# Side-chain replacements in a nanobody designed against ThiS

The target was the sulfur carrier protein ThiS from Mucispirillum.

Target sequence: MNVKINGENHTFNDNITLENIIKELNITINSIVAEVNGQVITKEKFSNTVIKDNDVIELIKFVGGG

Starting nanobody (both chains numbered sequentially): QVQLVESGGGLVQAGGSLRLSCAASGSTSSIRLMGWYRQAPGKQRDFLAVISRIGSALYADSVKGRFTISRDNAKNTAYLQMNSLKVEDTAVYYCAAGLAGLEDGVYWGQGTQVTVSS

Structure prediction before any mutation:
């Protein structure tokens, strides 16, 4: 499936979570907040957020949720 | 590249309300997230709320139901409506901005004092 992350196209397996995408991109997830199609997702929810084909993801340095 | 200026702080009695504003200037088209934090003397800076450009918001449990974050994208301004204020809400309140991409860190304002008296 195809997703756009920080303005760049990426290809992943179906049913991948946001947490696994961040790990595959070799990104340190401390102090990151994500937008998935504009919805704010904090670190605590990365493992429960399943990414869909053509999703638009923004990974942002931000100190979220404490 | 981004500057944040908070306003609206002051002295308020417990049970009262205040509305804080955070005006962003500079390279504001890069701002994705705006948020609010607070820091009481001798304590760590605590997360309160964050809002996306489309209005998706999240809150810390300690303020959920009492505080409301909003933003006006045309004015590059975020707001924090604080209701049912308690003495323990006394702190310096900071605006924060998160930009697109991972190269920049979080941008912070200088803070505005909120003092809640009993």
């Amino acid at each position: 499936m195809n997703v756009k992350i920080n303005g760049e196209n990426h290809t992943f397996n179906d049913n991948i979570t946001l947490e696994n995408i961040i790990k595959e991109l070799n990104i340190t997830i401390n102090s990151i907040v994500a937008e998935v199609n504009g919805q704010v997702i904090t670190k605590e929810k990365f493992s429960n957020t399943v990414i869909k084909d053509n999703d638009v993801i923004e990974l942002i340095k931000f100190v979220g949720g404490g | 590249q981004v500057q944040l200026v908070e306003s609206g702080g002051g002295l308020v009695q417990a049970g009262g309300s205040l509305r804080l504003s955070c005006a962003a200037s500079g390279s504001t088209s890069s701002i994705r997230l705006m948020g609010w934090y607070r820091q009481a003397p001798g304590k760590q800076r605590d997360f309160l709320a964050v809002i996306s450009r489309i209005g998706s918001a999240l809150y810390a449990d300690s303020v959920k139901g009492r505080f409301t974050i909003s933003r006006d994208n045309a004015k590059n301004t975020a707001y924090l409506q604080m209701n049912s204020l308690k003495v323990e809400d006394t702190a310096v309140y900071y605006c924060a901005a998160g930009l697109a991409g991972l190269e920049d860190g979080v941008y912070w304002g200088q803070g505005t004092q909120v003092t809640v008296s009993s």

No binder described here was made or assayed, and all structures and binding effects are computational predictions.

## Trial 1. L33F + V50M + G101Q

L33F + V50M + G101Q, compared with the starting design, was predicted to reduce affinity. Binder L33 in CDR1 had rested against target V33, E35, I60 and F62, and binder V50 in CDR2 against the same F62. Binder G101 in CDR3 had only skirted the target. The variant could not be placed reliably. Every replacement added bulk, so crowding was plausible, but none could be singled out.

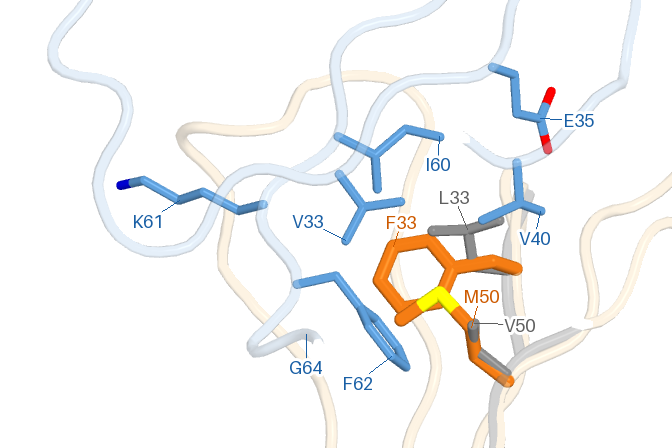
L33F and V50M laid onto the earlier design's pose near target V33, E35, I60 and F62, with old side chains gray, new ones orange and target residues blue. In every panel, a dashed line is a polar contact in that particular model; the text counts only contacts that most of the models share.

## Trial 2. D104N

With D104N, predicted affinity improved over the starting design. This CDR3 position made only marginal contact with target K61, both before and after losing its negative charge. Elsewhere, binder L102 gained contact with target I29, and binder V106 with target K61. The loop may have settled more closely, although the contacts at position 104 did not explain the gain. D104N was carried forward.

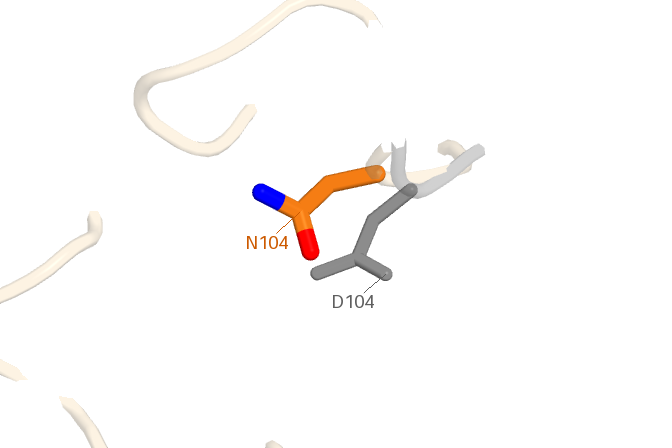
D104N, with no target residue close enough to be drawn.

## Trial 3. S56I + V106W

S56I + V106W amounted to a large downgrade in predicted binding from the best design so far. Binder S56 in CDR2 had hydrogen-bonded to target Q39 and the backbone of target V40, while binder V106 in CDR3 had lain against target K61, F62 and V63. No dependable pose emerged. Isoleucine lacks the serine hydroxyl and tryptophan needs far more room than valine, so either could have been responsible.

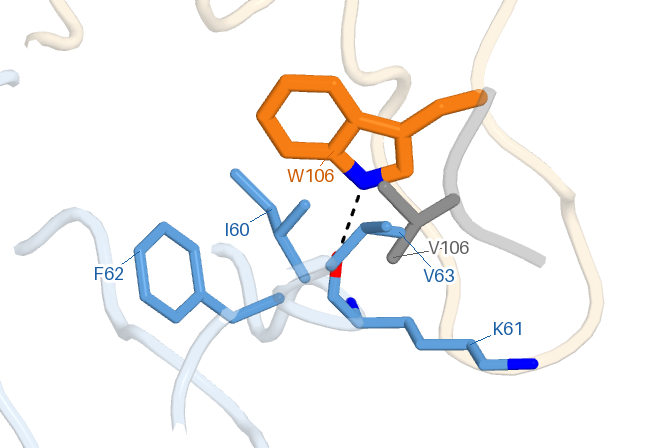
V106W beside target I60, K61, F62 and V63.

## Trial 4. V50E + L58F + L102I

Carrying V50E + L58F + L102I, the binder was predicted to bind much less readily than the best design so far. Binder E50 touched target V33 instead of F62, binder F58 in CDR2 kept target T42 but lost V40, and binder I102 in CDR3 lost target I29. The salt bridge from binder R32 also moved from target E35 to E58. Placing a carboxylate in a hydrophobic patch was a plausible cost, but it was not tested alone.

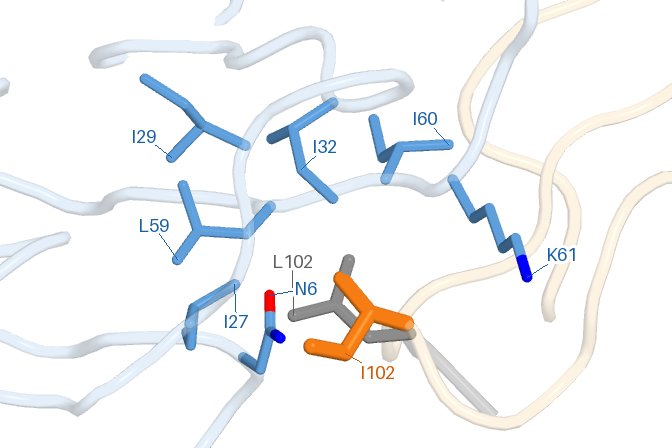
L102I among target I27, I29, I32, L59 and I60.

## Trial 5. R32K

For R32K, predicted binding worsened relative to the best design so far. Binder R32 in CDR1 had formed a salt bridge with target E35 and touched target E58 and I60. Lysine retained only the I60 contact. Positive charge was thus insufficient, perhaps because the lysine amine could not reproduce the reach and hydrogen-bonding geometry of arginine.

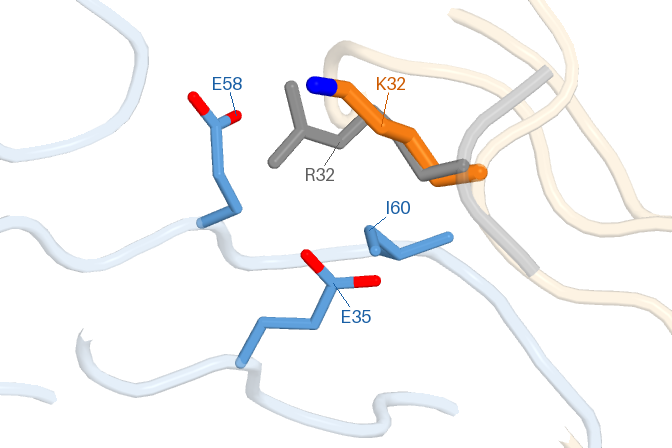
R32K beside target E35, E58 and I60.

## Trial 6. R53K + A100L

R53K + A100L was predicted to lower affinity compared with the best design so far. Binder position 53 in CDR2 remained at the fringe of target E35, and binder position 100 in CDR3 at the fringe of target E58. The larger leucine therefore added no packing, while binder L102 lost target I29. These small differences did not clearly account for the outcome.

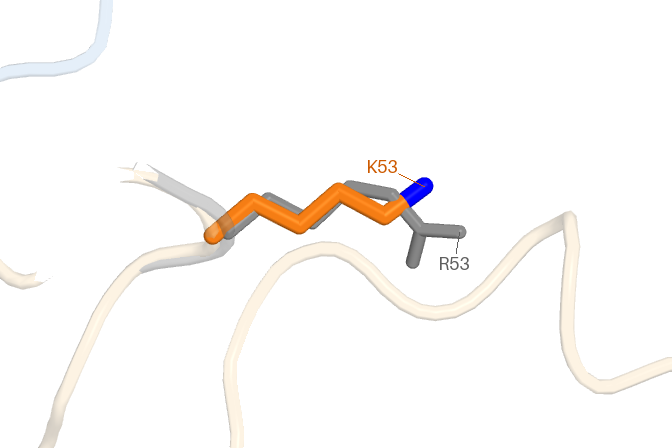
R53K, with no target residue near enough to be shown.

## Trial 7. V106M

With V106M, computed affinity stayed about level with the best design so far. Methionine maintained the valine's contacts with target F62 and V63 but not K61, and binder R32 lost contact with target E58. The site appeared to tolerate a longer, flexible hydrophobic side chain without benefiting from it. V106M was not retained.

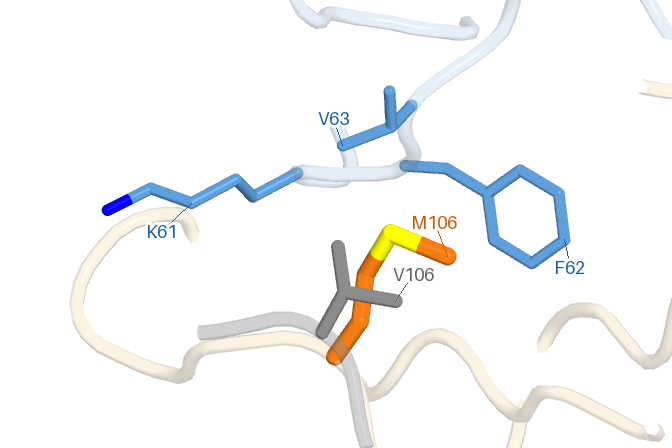
V106M beside target K61, F62 and V63.

## Trial 8. R32S

R32S represented a large predicted downgrade from the best design so far. Serine still touched target I60 and hydrogen-bonded to target E35, but lost the salt bridge and the packing against target E35 and E58. Binder V106 also lost target K61. A hydrogen bond from so short a side chain apparently could not make up for the surface that arginine had covered.

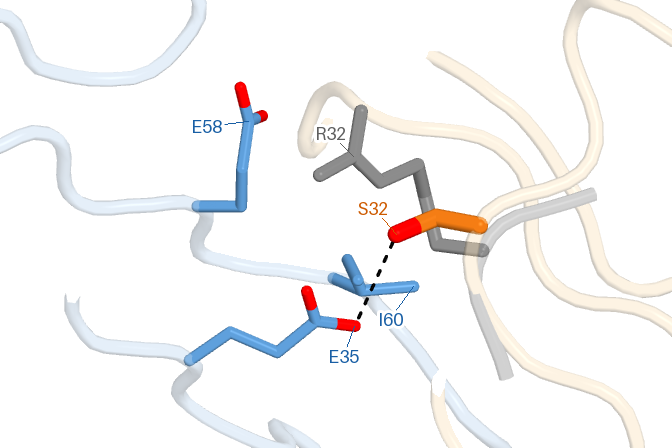
R32S beside target E35, E58 and I60.

## Trial 9. L33Y

With L33Y, the binder was expected to bind far less readily than the best design so far. The leucine's position among target V33, E35, I60 and F62 gave way to a complex that could not be modelled with confidence. A rigid ring bearing a hydroxyl was probably a poor fit for this largely hydrophobic site, in keeping with the earlier variant containing L33F.

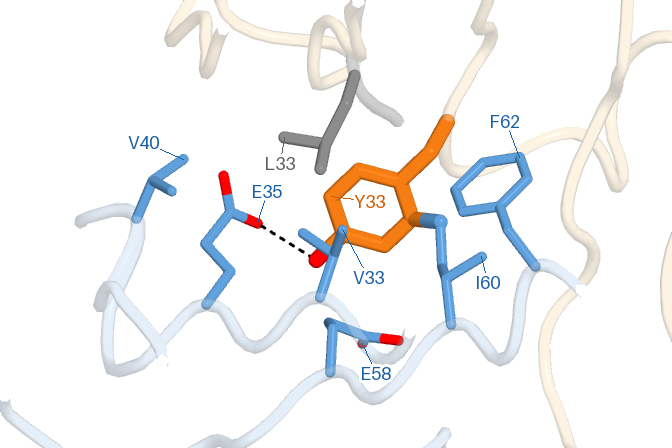
L33Y among target V33, E35, I60 and F62.

## Trial 10. L102I

For L102I alone, modelled binding worsened against the best design so far. Binder L102 had contacted target I27, I29, I32, L59 and I60. Isoleucine lost I29 and I60, and binder V106 lost target K61. Since the two side chains are isomers, shape rather than hydrophobicity seemed to matter. The decline was smaller than in trial 4, suggesting that V50E, L58F or both had added to that loss.

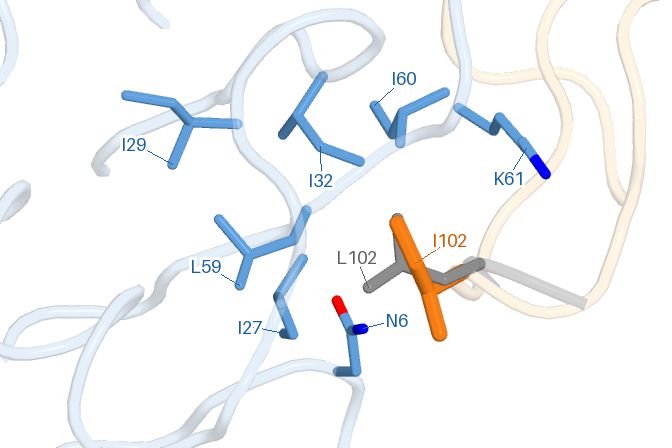
L102I beside target I27, I29, I32, L59 and I60.

## Trial 11. S52N + L58Q

S52N + L58Q, compared with the best design so far, was predicted to enhance affinity. In CDR2, binder N52 kept the serine's hydrogen bond to the backbone of target G38, added one to target E35 and reached target V40. Binder Q58 preserved the leucine's contacts with target V40 and T42 while hydrogen-bonding to the V40 backbone and target K45.

The amides appeared to suit this polar edge, outweighing reduced packing by binder R32 and L33 against target E35 and by binder L102 against target I29. Their separate contributions were unresolved, and both were carried forward.

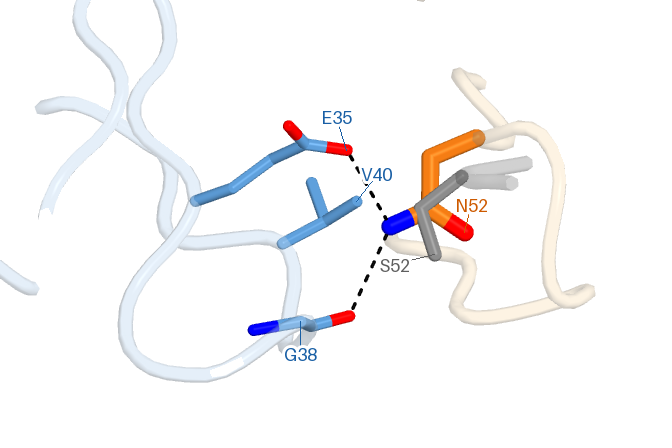
S52N beside target E35, G38 and V40.

## Trial 12. S56F + Q58E

With S56F + Q58E, predicted affinity diminished versus the best design so far. Binder F56 lay against target G38 and Q39 but lost the serine's contact with V40, including its backbone hydrogen bond. Binder E58 formed a salt bridge with target K45, yet also gave up hydrogen bonding to the V40 backbone. The new charge pair possibly failed to compensate for leaving that backbone without these partners.

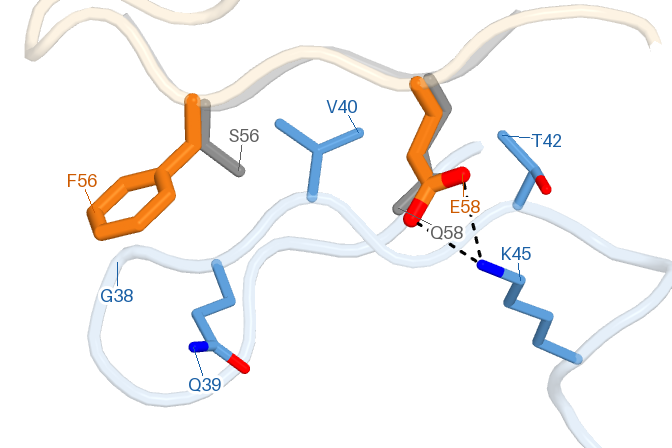
Q58E and S56F beside target G38, Q39, V40, T42 and K45.

## Trial 13. R32Q + Q58A + V106F

R32Q + Q58A + V106F was a predicted upgrade over the best design so far. Binder Q32 exchanged the salt bridge with target E35 for a hydrogen bond and close packing, keeping target I60 but losing E58. Binder A58 relinquished the glutamine's hydrogen bonds and only grazed target V40 and T42. Binder F106 met target K61, F62 and V63, as valine had. Binder F47 gained target G66, whereas binder Y37 and A96 lost packing with target V63 and F62, respectively.

The broader aromatic surface at position 106 may have helped, but no replacement was isolated. Neither the salt bridge nor the hydrogen bonds from binder position 58 appeared indispensable in this combination. All three replacements were carried forward.

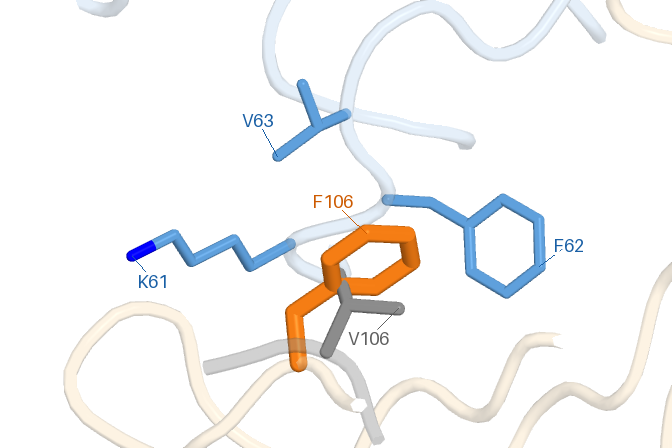
V106F beside target K61, F62 and V63.

## Trial 14. G35W + S56K + G101L

Bearing G35W + S56K + G101L, the binder was predicted to bind much less readily than the best design so far. Binder G35 in CDR1 and G101 in CDR3 had lain just within reach of target F62 and L59, respectively, and binder S56 had hydrogen-bonded to the target V40 backbone. The variant's placement was too uncertain to assign contacts. Crowding at either glycine site or loss of the serine hydroxyl could have contributed.

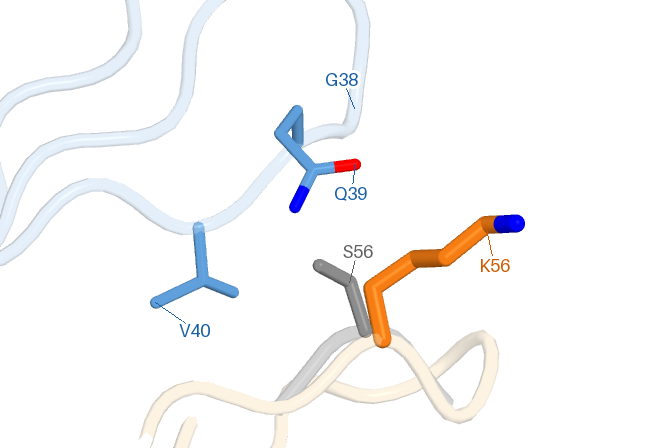
S56K beside target G38, Q39 and V40.

## Trial 15. L33I + G98D

For L33I + G98D, predicted binding worsened greatly relative to the best design so far. Binder I33 kept target I60 and F62 but lost V33. Binder D98 in CDR3, replacing a glycine with little contact, touched target I60 and hydrogen-bonded to the backbone of target K61. However, binder F47 lost target G65 and G66, and binder L102 lost target I27. The local gain seemed to come with a poorer overall fit, for which neither replacement could be blamed separately.

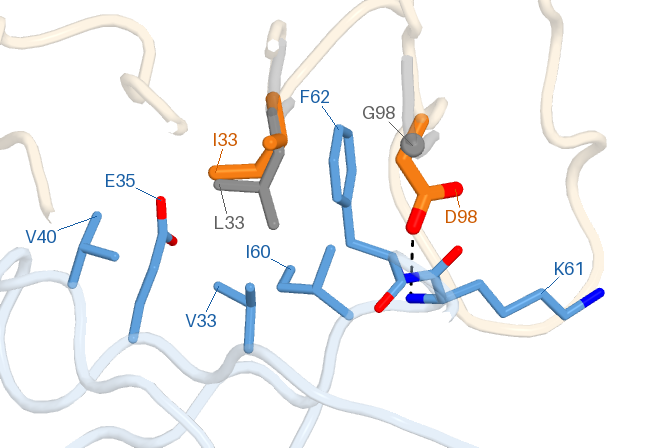
L33I and G98D near target V33, I60, K61 and F62.

## Trial 16. A96L

A96L was predicted to reduce affinity sharply compared with the best design so far. At the base of CDR3, leucine made firm contact with target F62, which alanine had only brushed. In the framework, however, binder Y37 lost its hydrogen bond to the target V63 backbone, and binder F47 lost target G65 and G66. The added bulk probably displaced the target's C-terminal tail.

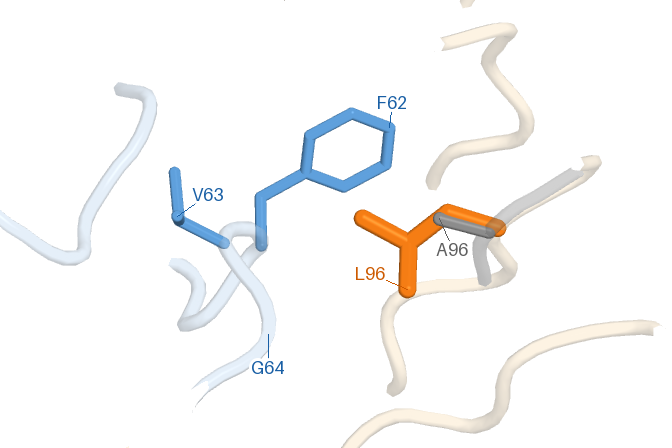
A96L beside target F62, V63 and G64.

## Final design and requirements of the target

The best design overall came from trial 13 and differed from the start by R32Q + S52N + L58A + D104N + V106F. Its modelled interface was confident, and its predicted binding was far better than that of the starting design.

Final sequence: QVQLVESGGGLVQAGGSLRLSCAASGSTSSIQLMGWYRQAPGKQRDFLAVINRIGSAAYADSVKGRFTISRDNAKNTAYLQMNSLKVEDTAVYYCAAGLAGLENGFYWGQGTQVTVSS

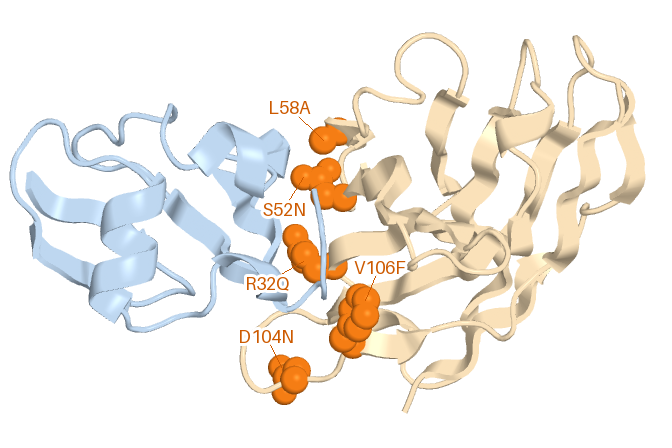
The whole final complex, with the target pale blue, the binder pale orange and side chains differing from the start as orange spheres.

The predictions favored a close hydrophobic fit around target I60 and F62. Binder L33, Y37, V50 and F106 surrounded F62, and binder L102 reached target I27 and L59. Leucine was preferred at binder positions 33 and 102, while position 106 accommodated valine, methionine or phenylalanine. Alanine at binder position 96 appeared to leave room for the target's tail to meet binder Y37 and F47.

Along target E35 to V40, the predictions favored neutral hydrogen-bonding side chains: binder Q32 and N52 toward E35, N52 toward the G38 backbone, and S56 toward the V40 backbone. Binder position 58 tolerated alanine, and asparagine was preferred to aspartate at position 104. Binder K64 lay near the like charge of target K45, a possible repulsion that was not examined.

The predictions disfavored lysine or serine at binder position 32, tyrosine at 33, leucine at 96 and isoleucine at 102. Replacing binder S56 or the glycines at 35, 98 and 101 also accompanied predicted losses, although only in combinations. New local contacts were best avoided when they came at the expense of backbone hydrogen bonds or contact with the target's tail.